A surface rich in arginine and lysine poses an awkward problem for a binder. These side chains are flexible and well hydrated, so any contact with them must repay the cost of fixing them in place and displacing water. The site considered here, on uroporphyrin-III C-methyltransferase from Actinomycetes, combines such residues with a short hydrophobic stretch of loop.

Target sequence: MTEFRTKRIYDDAAKADGHRVLVDRIWPRGIKKEDAGVDAWPKEIAPSSKLRKRFHSDDDYRSFKRDYNSELDDSDDYDDFVDDLKSHKTVTLLTAAKDPDRSHVSVLLDRLQ

Starting minibinder, 79 residues: GEEERYYSIEEIKRYFNRRELKVLEDMLENAADEYEDYEKLDELSEEELINIFEAFAESERGRRVYRKMLRVLRRLRRR

The binder meets the site through its second and third helices and adjoining loops. Each candidate is made from, and compared with, the best design so far, called the parent sequence. All structures and binding outcomes here are computed, not measured.

## Candidate 1

The edit is glutamate 43 to lysine, at a binder loop residue with a backbone hydrogen bond to target Arg29. The variant's predicted binding parallels that of the parent sequence, which is kept. Lys43 only grazes that arginine, but binder Lys40 gains a backbone hydrogen bond to it, perhaps compensating.

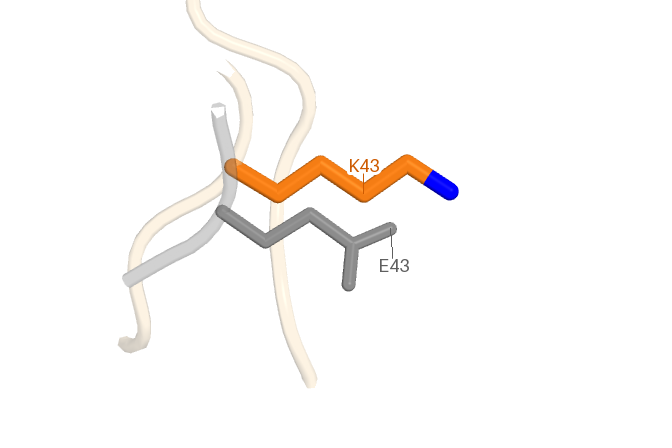
Glutamate 43 to lysine, with the old side chain gray and the new orange; target residues, blue in other close-ups, are too distant to appear. Dashes in these pictures mark polar contacts in a single prediction; the discussion ignores those that don't recur across predictions.

## Candidate 2

Methionine 27 to leucine accompanies glutamate 34 to asparagine. The methionine has no lasting target contact, while the glutamate lies against target Ile26 and forms a salt bridge with target Arg52. With these edits, the binder is predicted to rank below the parent sequence. No reliable complex emerges. The lost charge is a plausible cause, though neither edit is tested alone.

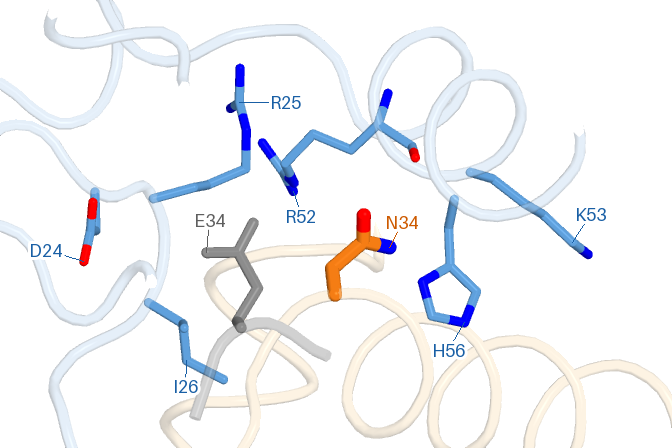
Glutamate 34 to asparagine, near target Ile26 and Arg52.

## Candidate 3

Glutamate 48 to valine replaces a third-helix residue that rests against target Arg29 and pairs with its charge. Modelled target engagement is reduced, and the binder's placement becomes uncertain. Valine cannot form the salt bridge, which probably explains the decline.

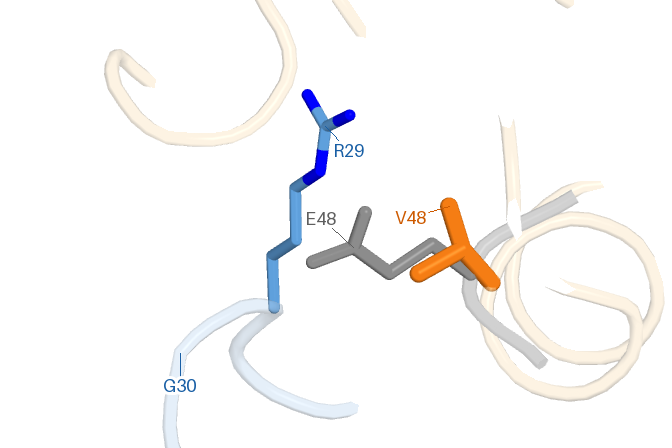
Glutamate 48 to valine, near target Arg29 and Gly30.

## Candidate 4

Glutamate 36 to methionine joins tyrosine 38 to tryptophan in the binder's loop. The glutamate touches target Ala97 and hydrogen-bonds to the backbone of target Lys98; the tyrosine has no consistent partner. Swapping in this pair is expected to leave a weaker binder. No dependable binding mode is found, and either lost charge or added bulk could be responsible.

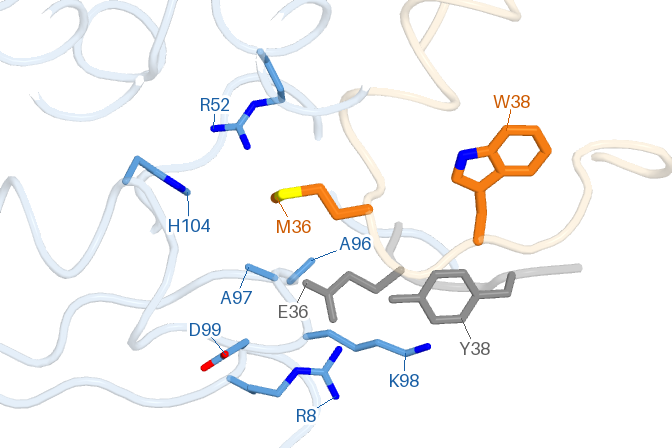
Glutamate 36 to methionine and tyrosine 38 to tryptophan, with target Ala97 and Lys98.

## Candidate 5

Glutamate 34 to glutamine neutralizes the partner of target Arg52, while tyrosine 38 to phenylalanine removes a hydroxyl with no regular contact. The variant's predicted binding falls far short of the parent sequence's, with no clear placement. Glutamine keeps glutamate's length, so charge may matter, but the missing hydroxyl could also contribute.

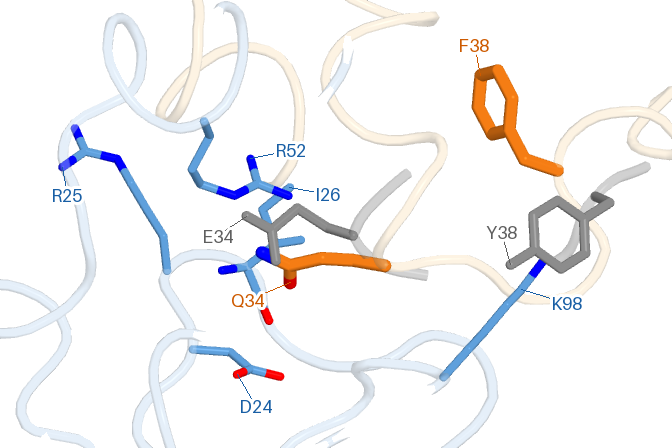
Glutamate 34 to glutamine and tyrosine 38 to phenylalanine, with target Ile26 and Arg52.

## Candidate 6

Leucine 41 to valine shortens a loop residue that brushes target Arg29. The binder is predicted to rank alongside the parent sequence, which stays. Valine sits against the arginine, and binder Glu36 trades its earlier contacts for a salt bridge with target Lys98. Gains and losses along the loop appear to cancel.

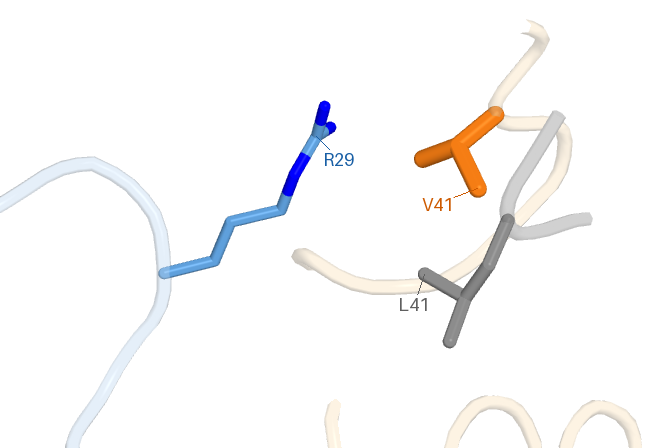
Leucine 41 to valine, beside target Arg29.

## Candidate 7

Leucine 44 to glutamate puts an acid at another loop position in slight contact with target Arg29. Computed engagement is greatly reduced, and no settled complex forms. So faint a contact does not explain the loss; the leucine may instead support the binder's own fold.

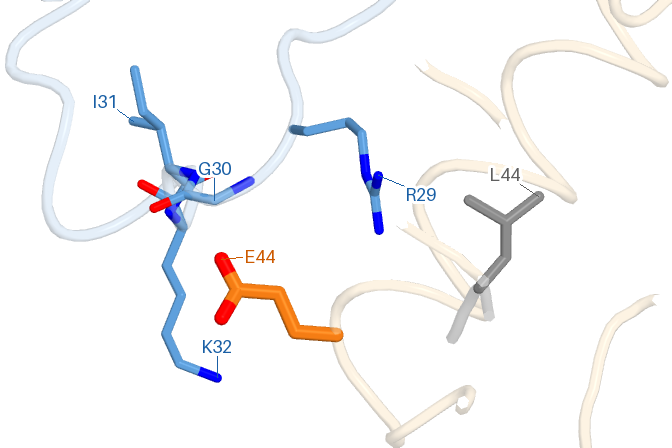
Leucine 44 to glutamate, overlaid on the earlier pose near target Arg29 and Lys32.

## Candidate 8

Tyrosine 35 to asparagine comes with isoleucine 52 to valine. The tyrosine lies against target Ile26, Pro28 and Arg29, and the isoleucine against target Ile26. These swaps are predicted to make a stronger binder, which becomes the parent sequence.

Binder Asn35 and Asp37 now hydrogen-bond to target Tyr10, and the aspartate adds a backbone hydrogen bond with target Arg29. Binder Glu36 pairs with target Lys98, while binder Asp26 loses target Lys53 and the new valine scarcely reaches target Ile26. A smaller polar residue may let the loop settle differently, although the edits are not separated.

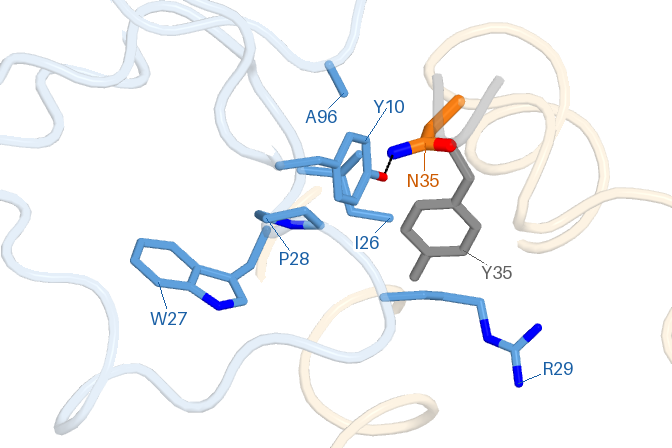
Tyrosine 35 to asparagine, among target Tyr10, Ile26, Pro28 and Arg29.

## Candidate 9

Glutamate 34 to tyrosine replaces the partner of target Arg52, and leucine 41 to serine replaces a residue now resting on target Arg29. In the predictions, the variant underperforms the parent sequence. The tyrosine contacts target Arg25, Ile26 and Arg52 and hydrogen-bonds to the backbone of target Pro47, while the serine hydrogen-bonds to target Arg29. These additions may fail to repay the lost salt bridge, though either edit could be responsible.

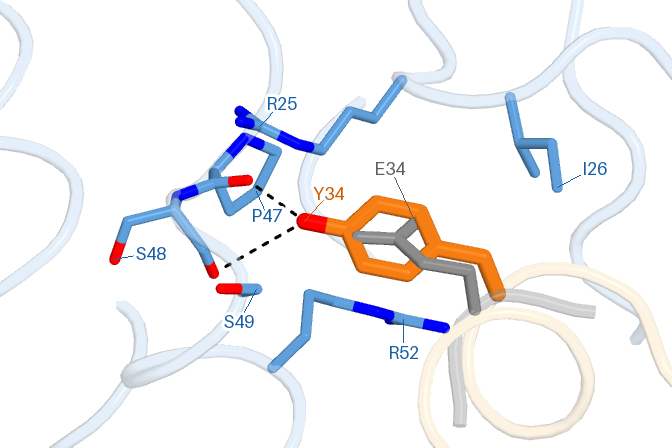
Glutamate 34 to tyrosine, among target Arg25, Ile26, Pro47 and Arg52.

## Candidate 10

The edit is tyrosine 38 to isoleucine. In the current parent sequence, this tyrosine lies against target Ile26 and Arg29 and hydrogen-bonds to the backbone of target Trp27. With isoleucine, the binder is expected to rank far lower. It cannot be placed reliably, probably because isoleucine offers neither a flat ring nor a hydroxyl.

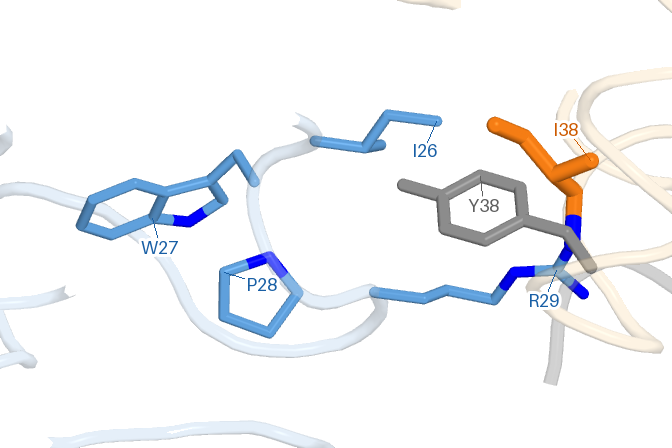
Tyrosine 38 to isoleucine, beside target Ile26, Trp27 and Arg29.

## Candidate 11

Phenylalanine 56 to leucine alters a third-helix residue touching target Arg25 and Ser49. Predicted engagement is reduced. Leucine reaches target Arg25 and Ile26, but binder Leu41 and Glu48 lose their packing against target Arg29. The aromatic ring may seat the helix better.

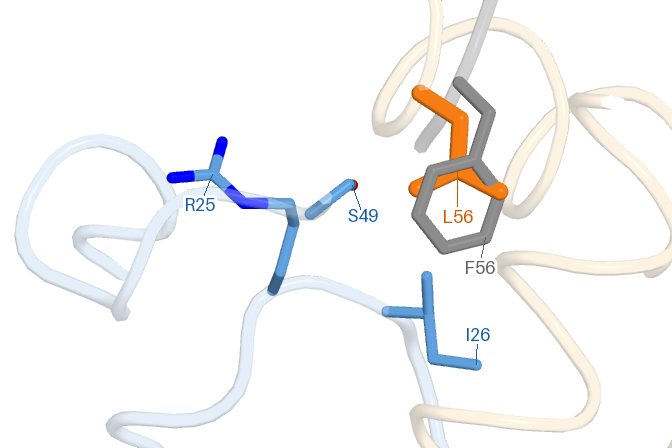
Phenylalanine 56 to leucine, near target Arg25, Ile26 and Ser49.

## Candidate 12

Valine 52 to isoleucine enlarges a residue that skims target Ile26, and arginine 61 to leucine changes a fourth-helix residue without lasting target contact. The swaps are predicted to leave an equally good binder and are not carried forward. Isoleucine regains its packing on target Ile26, to little apparent effect. This hints that the gain in candidate 8 owes more to binder Asn35.

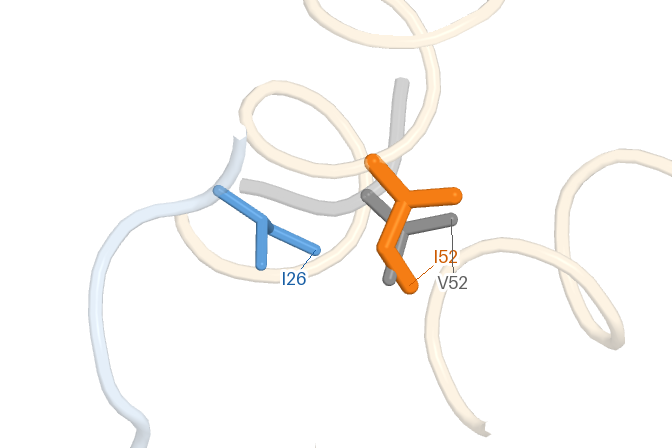
Valine 52 to isoleucine, beside target Ile26.

## Candidate 13

Glutamate 48 to aspartate shortens the acid paired with target Arg29. The variant outperforms the parent sequence in predicted binding and replaces it. Aspartate keeps the packing and salt bridge, while binder Glu43 gains a backbone hydrogen bond to the arginine and binder Leu41 loses its packing there. The shorter acid may hold the arginine in a more favorable position.

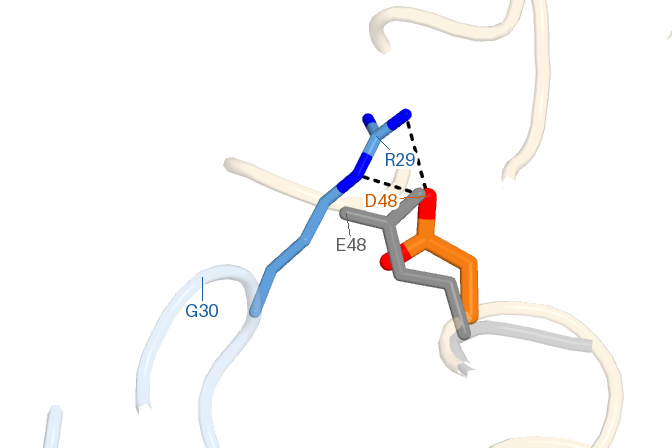
Glutamate 48 to aspartate, near target Arg29 and Gly30.

## Candidate 14

Asparagine 51 to valine accompanies glutamate 58 to tryptophan. The asparagine touches target Trp27 and hydrogen-bonds to target Lys33; the glutamate pairs with target Arg25. With both edits, the binder is predicted to rank far below the parent sequence. Valine contacts target Ile26 and Trp27, but tryptophan only grazes target Arg25, and binder Ala55 and Phe56 stop packing against that arginine. Losing either polar interaction could unsettle the third helix.

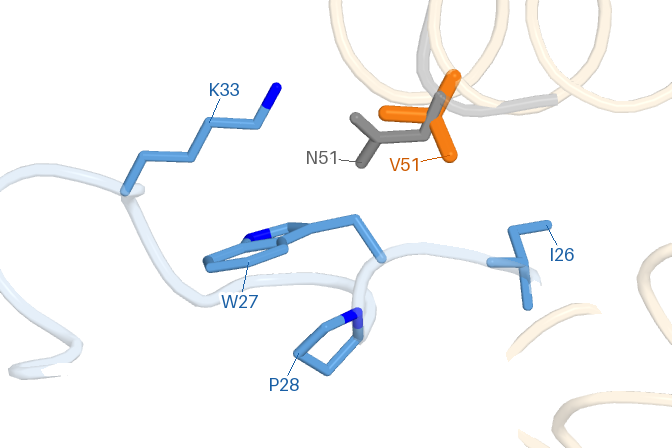
Asparagine 51 to valine, near target Ile26, Trp27 and Lys33.

## Candidate 15

The edits are lysine 40 to threonine, glutamate 43 to aspartate and glutamate 47 to aspartate. Binder Lys40 and Glu43 make backbone hydrogen bonds with target Arg29, while binder Glu47 lightly touches target Ile31 and Lys32. Modelled engagement improves, and this candidate becomes the parent sequence.

The backbone bonds persist, and new salt bridges join binder Asp43 to target Arg29 and binder Asp47 to target Lys32. Removing a lysine may also ease repulsion from this basic surface, but the credit belongs to the group.

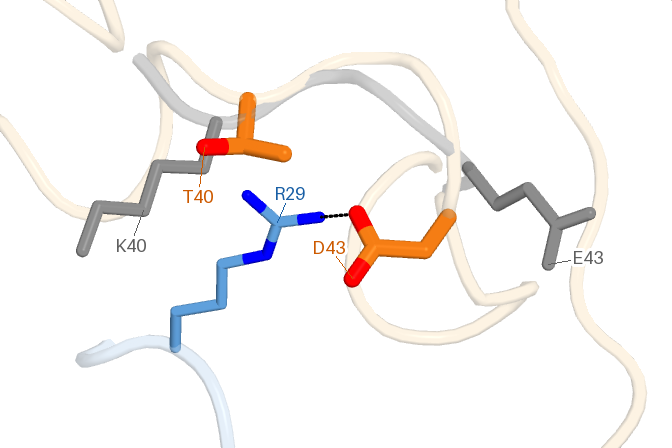
Glutamate 43 to aspartate and lysine 40 to threonine, beside target Arg29.

## Candidate 16

Aspartate 33 to threonine replaces a residue that pairs with target Lys53 and touches target His56. Asparagine 51 to glutamate changes the partner of target Trp27 and Lys33, and phenylalanine 56 to aspartate removes the ring against target Arg25. Together, the swaps are expected to leave a far weaker binder. No trustworthy complex results, suggesting that the new acids cannot replace the specific contacts given up.

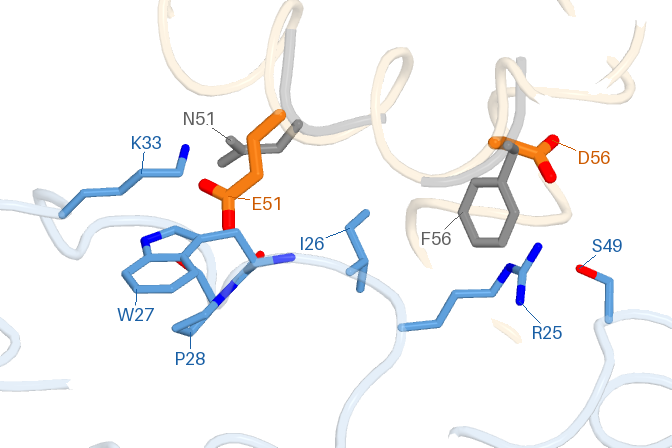
Asparagine 51 to glutamate and phenylalanine 56 to aspartate, overlaid on the earlier pose near target Arg25, Trp27 and Lys33.

## Candidate 17

Aspartate 48 to serine removes an acid paired with target Arg29. Alanine 55 to glutamate enlarges a residue that nestles against target Arg25 and Ile26, with a backbone hydrogen bond to the former. The variant's computed binding falls far below that of the parent sequence, and its placement is unresolved. Lost charge pairing, crowding or both may be responsible.

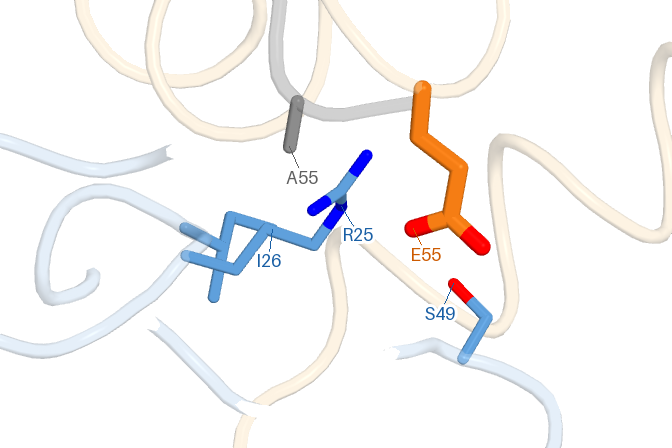
Alanine 55 to glutamate, overlaid on the earlier pose near target Arg25 and Ile26.

## Candidate 18

Aspartate 37 to leucine, leucine 44 to isoleucine and alanine 55 to phenylalanine come together. The aspartate bonds to target Tyr10 and Arg29, the leucine brushes that arginine, and the alanine fits against target Arg25 and Ile26. The binder is predicted to rank far below the parent sequence, with no convincing binding mode. A lost hydrogen bond, a disturbed loop or an oversized ring could each contribute.

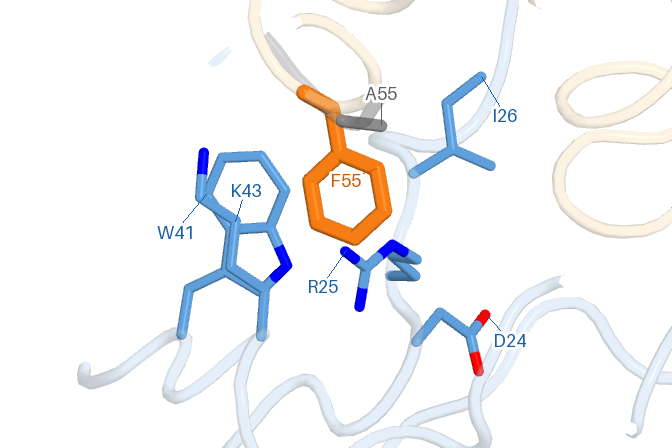
Alanine 55 to phenylalanine, overlaid on the earlier pose near target Arg25, Ile26 and Trp41.

## What the predictions favor

The best design is candidate 15, predicted to bind far better than the start and modelled with a confident interface. It carries forward Asn35, Thr40, Asp43, Asp47, Asp48 and Val52.

Final sequence: GEEERYYSIEEIKRYFNRRELKVLEDMLENAADENEDYETLDDLSEDDLINVFEAFAESERGRRVYRKMLRVLRRLRRR

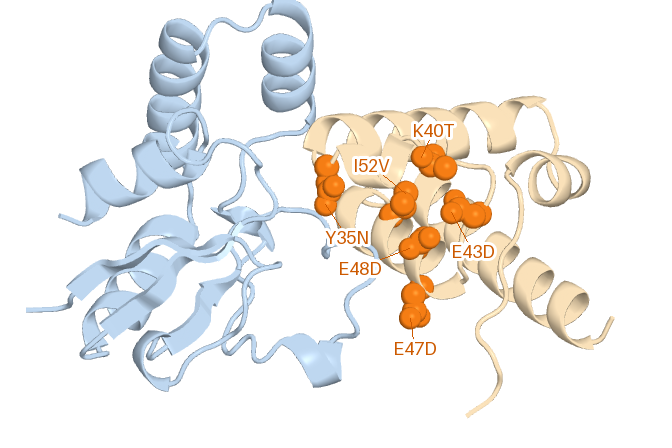
The final complex, with the target pale blue, the binder pale orange and side chains that differ from the start as orange spheres.

The predictions favor acids placed to meet particular basic residues. Target Arg29 is central, held by binder Asp43, Asp48 and backbone hydrogen bonds along the loop. At binder position 48, aspartate is preferred to glutamate, and glutamate to valine. Around this center, binder Asp33, Glu34, Glu36, Asp47 and Glu58 pair with target Lys53, Arg52, Lys98, Lys32 and Arg25, respectively.

They also favor aromatic rings at binder Tyr38 and Phe56, against the target stretch from Arg25 to Arg29, and retention of binder Leu44. Combined edits suggest, less firmly, small polar residues at binder positions 35 and 37 facing target Tyr10, asparagine at 51 and alanine at 55. The changes to avoid are neutralizing paired acids, crowding position 55, and trading a hydrophobic residue for an acid merely because a positive charge lies nearby.